# Changing a nanobody against an AlpA family phage regulatory protein

The surface covered by this binder was almost entirely helical, with small alanines and larger hydrophobic side chains set among charged ones. It belonged to an AlpA family phage regulatory protein from Alteromonadaceae, and the binder was a nanobody of 119 residues.

Target sequence: MTDVTILRLPEVLLKSGSKRSTLWQHIKAGLFVPPIKLGGRSSGFIKHEVDAIIAAHAVGMDDKEVKDLVVKLVEKRKESASKLLQELVA

Starting nanobody: EVQLVESGGGVVQPGGSLRLSCAASGSIGGDVFFAWYRQAPGKQRELVALIIDVDITLSADSVKGRFTISRVNAKDTVYLQMNSLRPEDTALYYCYMFKLRLGYFTDYWGQGTLVTVSS

Co-folded model of the target and the binder:
């Protein structure tokens, strides 16, 4: 069974070593994954996705390669949601 | 302690194919990532491909569409399928593994396997 771990913004900043403003700039630029909504005013980040981006930087990927990774991660996120909706046949 | 052992290198003609393997042994654990690097004579080591999930991969532009990194989760083995090989792909290919932890990471290199593409 695959667990999905959710990180809140302070945890993401700690793991990435980034300041808040830098993280949001990267999200806008397509260099980081956008957060997910958790209900109400709550947002979070998927740990697996955050770790993937940090890994890309650790191996020396440039901005173009990181943007490509972000696109792939978001696409996988959408695929997982579509699969769940299919299983919930209303 | 982790050891990485590459295999599958050799001599191949342009347009040919090779599959490199990297067997990881020891205390692998979770939250590990695998990559392939290469170093041609007189050049700096460069990243070739990174695998994050079973189906999420990134490749360097120079090999995109020709090289495919893959991993079998039931085994700690990583592959690099190299197709449409060119003389400029001649290099020593290294398996690389790292563990990402809060505040630091630990990495491991294989010994390298030589790939020679010559007519």

All structures and binding effects described here were computed, not measured. Residues are numbered sequentially along each chain, without an antibody numbering scheme. Each mutant was made from the running best, at first the starting nanobody, which could not be placed reliably on the target.

## L to G at position 100

The binder's L100, in CDR3, had no dependable contacts. The binder with glycine there was predicted to underperform the running best, and the change was dropped. Its placement remained uncertain, so contacts offered no explanation, although glycine generally removes hydrophobic surface and loosens a loop.

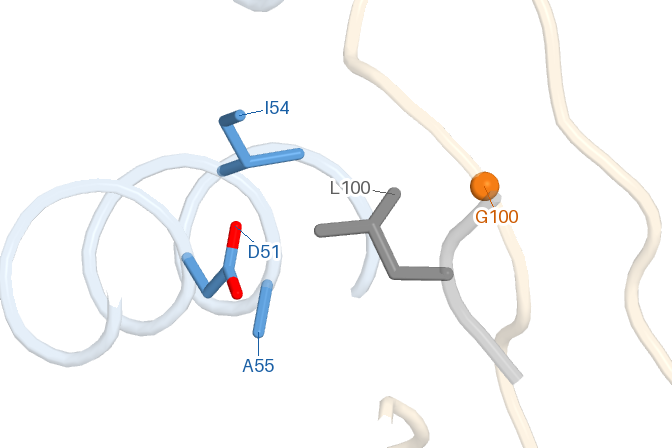
L to G at position 100 near target D51, I54 and A55, with the old side chain gray, the new one orange and target residues blue. Here and below, any dashes link polar atoms that lie close in one sampled model; the text follows the consensus of the predictions, so the two can differ.

## D to Q at position 31 and I to L at position 52

Neither the binder's D31 (CDR1) nor its I52 (CDR2) had an established partner. Against the running best, this mutant came out worse in prediction and was discarded. It still lacked a reliable placement, and the loss could not be assigned to either change.

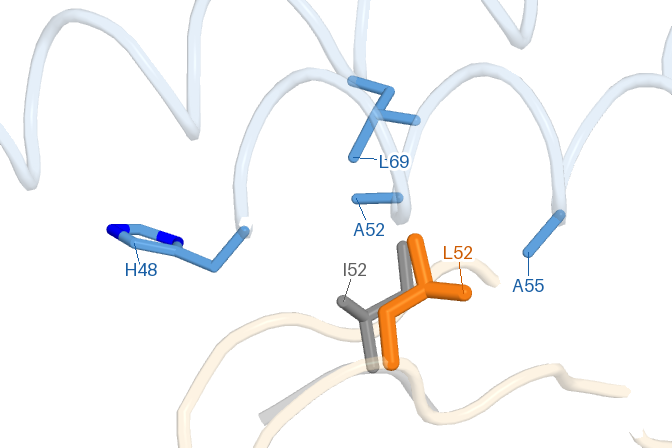
I to L at position 52, with target H48, A52, A55 and L69.

## S to A at position 59

The binder's S59, in CDR2, had no known contacts either. Removing its hydroxyl was computed to be affinity-neutral and was not kept. The nanobody's position stayed unresolved.

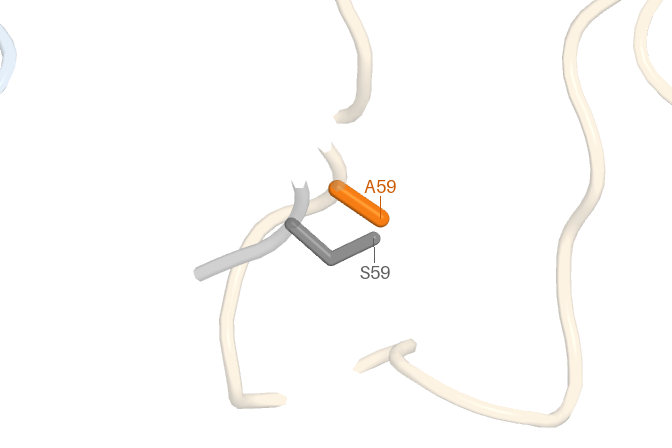
S to A at position 59, with no target residue close enough to draw.

## D to Q at position 53

No contacts could be assigned to the binder's D53, in CDR2. The binder with glutamine was predicted to match the running best, so aspartate stayed. The longer, neutral side chain formed a hydrogen bond to target H48, apparently too little to improve the design.

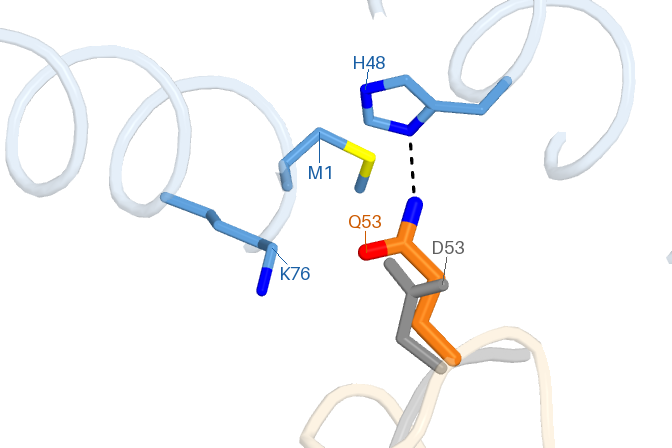
D to Q at position 53, with target M1, H48 and K76.

## D to N at position 53

The same binder aspartate, still without defined partners, became an amide of similar size. The modelled comparison found mutant and running best equivalent, and the change was left behind. No trustworthy placement emerged, suggesting that this charge was not the main obstacle.

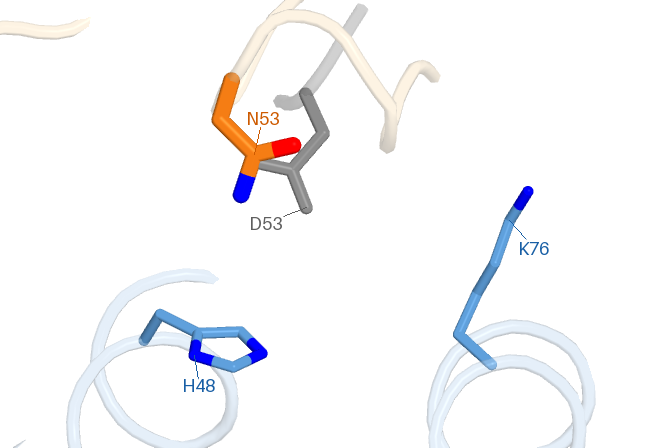
D to N at position 53, with target H48 and K76.

## L to Y at position 58

The binder's L58, in CDR2, likewise had no settled contacts. Tyrosine was predicted to be affinity-enhancing, and this mutant became the running best.

The nanobody now took a defined position. Y58 lay against target M61 and L69 and made hydrogen bonds to D68 and the backbone of L69. A flat ring with a polar edge probably suited this patch, where hydrophobic and acidic side chains meet.

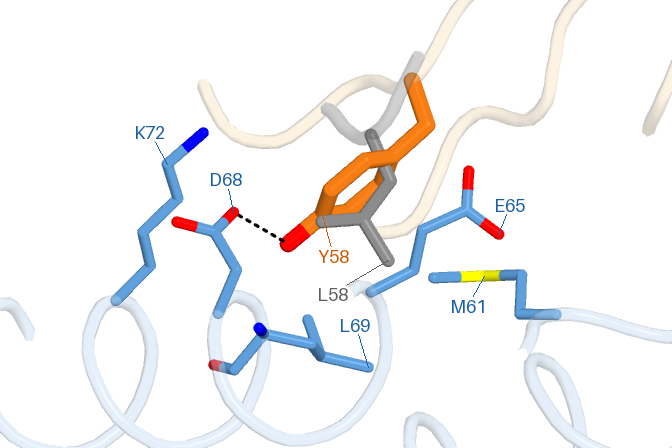
L to Y at position 58, with target M61, E65, D68, L69 and K72.

## Y to Q at position 58

The binder's Y58 rested on target M61 and L69 and hydrogen-bonded to D68 and the L69 backbone. The binder with glutamine was expected to bind less well than the running best, so tyrosine stayed. The defined placement was lost. Glutamine can form hydrogen bonds but has no ring, which suggested that polarity alone was insufficient here.

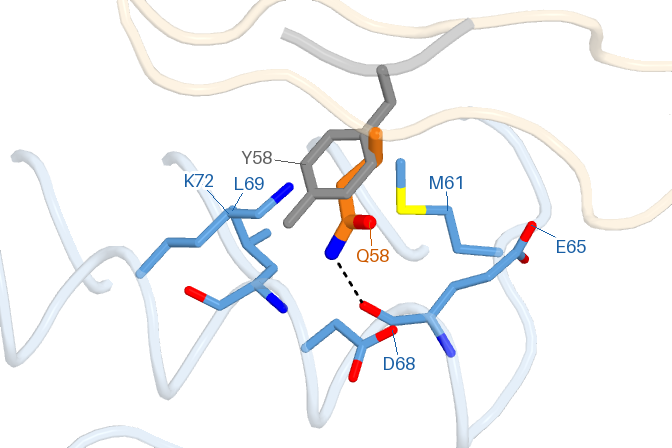
Y to Q at position 58, with target M61, E65, D68, L69 and K72.

## L to V at position 100 and G to R at position 103

In the binder's CDR3, L100 sat against target D51 and I54, while G103 only grazed L14 and K15. Compared with the running best, the mutant was predicted to be better, and both changes were carried forward.

V100 kept the same partners, and R103 merely brushed target L14. Between them, the backbone of binder R101 gained a hydrogen bond to target K15, and binder L102 gained one to the K15 backbone. The loop may have settled into a better shape, but neither change could be credited alone.

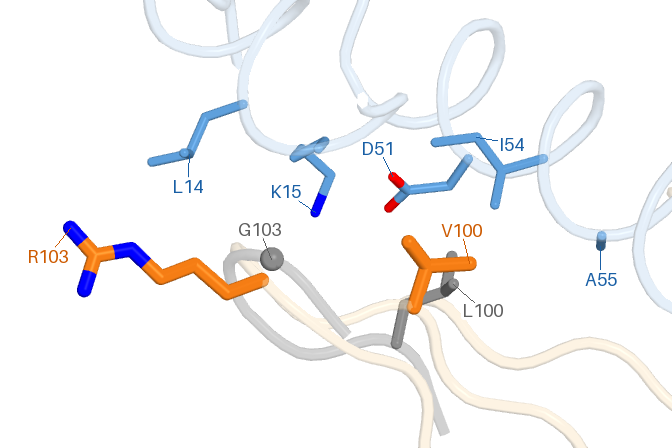
L to V at position 100 and G to R at position 103, with target L14, K15, D51, I54 and A55.

## L to P at position 102

The binder's L102, in CDR3, lay against target L14 and K15 and shared a backbone hydrogen bond with K15. Proline was modelled as affinity-neutral and was not adopted.

Proline has no backbone NH to donate, and P102 lost the bond and most of the contact. Elsewhere, binder D53 met target K76 and binder F98 met target I54, which may have compensated.

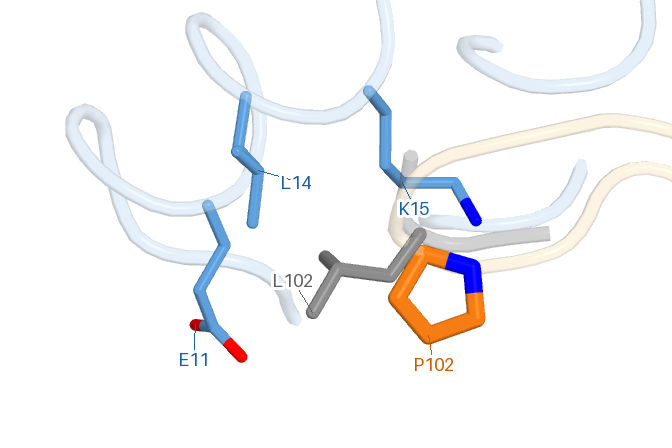
L to P at position 102, with target E11, L14 and K15.

## D to E at position 31

The binder's D31 formed a salt bridge with target K47 and both touched and hydrogen-bonded to H48, but sat near the like charge of target D51. The binder with glutamate was predicted to perform about as well as the running best, which was retained.

E31 kept the H48 contacts and the acidic neighbor but lost the salt bridge, while binder D55 gained contact with target K76. The bridge to K47 appeared dispensable.

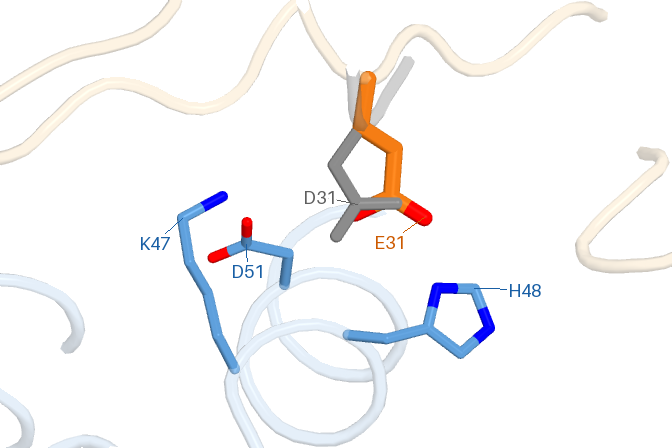
D to E at position 31, with target K47, H48 and D51.

## F to I at position 98

The binder's F98, in CDR3, rested on target A55. In the computed comparison, the isoleucine mutant came out ahead and became the running best.

I98 still covered A55, and binder Y58 gained close contact with target D68. A smaller hydrophobic side chain may have let the nanobody sit more snugly on the helix, although the contacts changed too little to establish this.

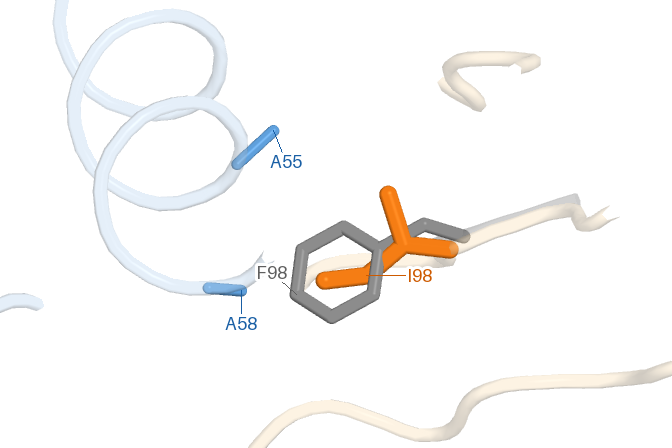
F to I at position 98, with target A55 and A58.

## Y to H at position 58

The binder's Y58 now contacted target M61, D68 and L69, with its hydrogen bonds intact. Histidine was predicted to leave affinity about the same and was not carried forward.

H58 lay against target M61 and E65 without those bonds. Binder I56 gained contact with target L73 and the binder's T57 backbone bonded to target K72, while binder I52 left target L69. Since tyrosine and histidine both fared better than leucine or glutamine, a ring against M61 seemed the important feature.

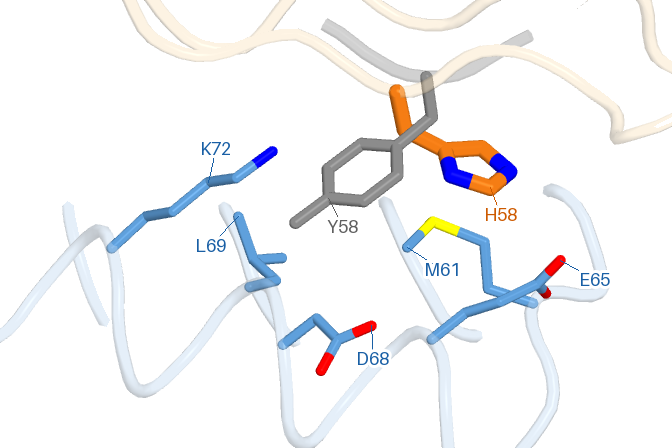
Y to H at position 58, with target M61, E65, D68, L69 and K72.

## T to S at position 57

The binder's T57, in CDR2, made no persistent contact with the target. The binder with serine was predicted to match the running best, and threonine stayed. S57 found no steady partner either, so the missing methyl group probably mattered little.

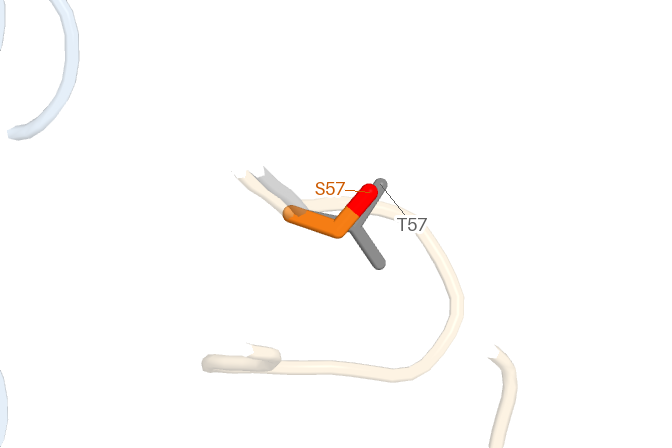
T to S at position 57, with no target residue close enough to draw.

## D to G at position 55

The binder's D55, in CDR2, formed a salt bridge with target K76. Mutant and running best were computed to be roughly equivalent, and glycine was not kept.

G55 had no lasting contact, but binder D53 now lay against target K76, and the backbone of binder V54 hydrogen-bonded to that lysine. Close contacts between binder L50 and target V59, and between binder D53 and target H48, were lost. The loop apparently had other ways to engage K76.

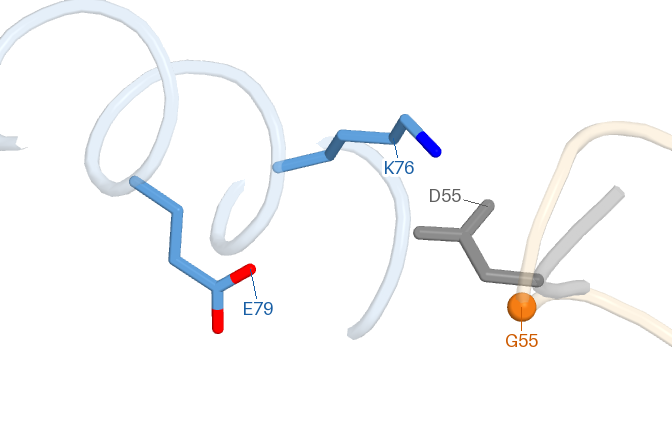
D to G at position 55, with target K76 and E79.

## Y to H at position 58 and L to P at position 102

The binder's Y58 engaged target M61, D68 and L69, while its L102 engaged target L14 and K15. The pair of changes was predicted to be affinity-neutral, and neither was adopted.

H58 again shifted to target M61 and E65, with the same CDR2 rearrangement, and P102 only skimmed L14 and K15. Binder R103 moved closer against target L14. As when each change was made alone, new contacts may have offset the lost ones.

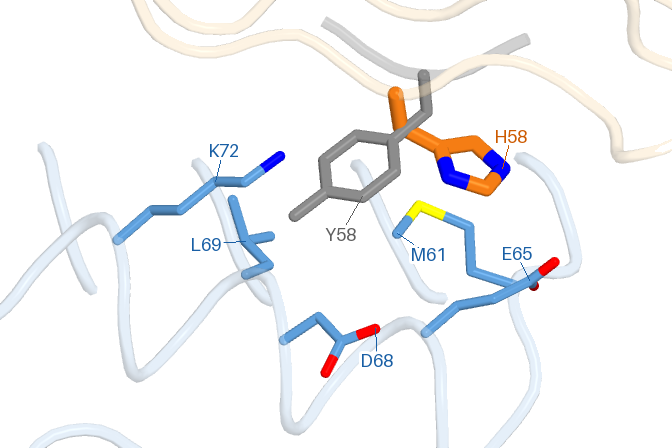
Y to H at position 58, with target M61, E65, D68, L69 and K72.

## D to S at position 31

The binder's D31 still engaged target K47 and H48, close to the negative charge of D51. The binder with serine was expected to bind about as well as the running best, so aspartate remained.

S31 hydrogen-bonded to target K47 and D51 and touched D51. Relief from charge repulsion plausibly balanced the loss of the salt bridge and the H48 contacts.

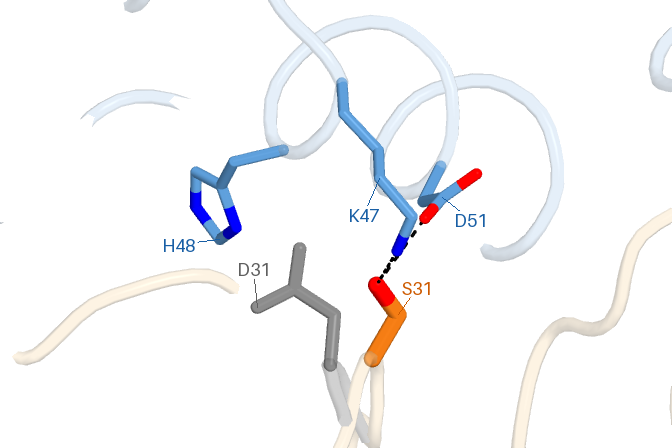
D to S at position 31, with target K47, H48 and D51.

## The final design

The best design overall carried L to Y at position 58, F to I at position 98, L to V at position 100 and G to R at position 103. It was predicted to bind far better than the starting nanobody, although confidence in its modelled interface was only moderate.

Final nanobody: EVQLVESGGGVVQPGGSLRLSCAASGSIGGDVFFAWYRQAPGKQRELVALIIDVDITYSADSVKGRFTISRVNAKDTVYLQMNSLRPEDTALYYCYMIKVRLRYFTDYWGQGTLVTVSS

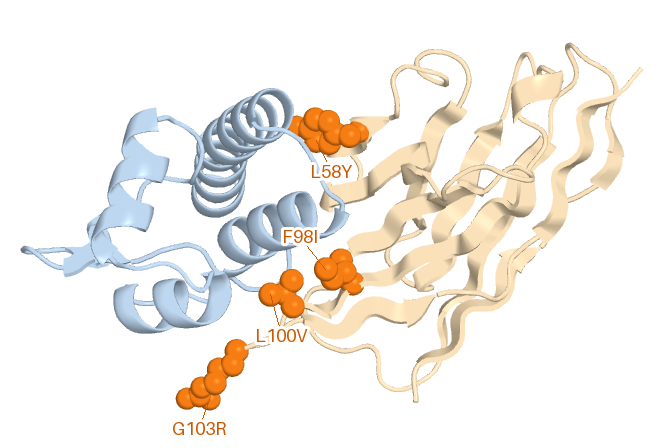
The final complex, with the target pale blue, the binder pale orange and side chains that differ from the start as orange spheres.

## What this target wants from a binder

The predictions favored an aromatic ring at binder position 58, against target M61. Tyrosine also reached D68 and L69, and histidine did about as well. Along the target helix from D51 to V59, they favored compact hydrophobic side chains: isoleucine over phenylalanine at binder position 98, and valine at 100, though only tested together with arginine at 103. Binder F33, L47, L50, Y96 and F105 completed that cover but were never varied.

The polar edges were more forgiving. Aspartate, glutamate and serine fared alike at binder position 31, and neither the salt bridge from binder D55 to target K76 nor the backbone bond from binder L102 to target K15 appeared essential.

The predictions argued against glutamine or a return to leucine at binder position 58. In the poorly placed starting design, they also disfavored glycine at 100 and the pairing of glutamine at 31 with leucine at 52.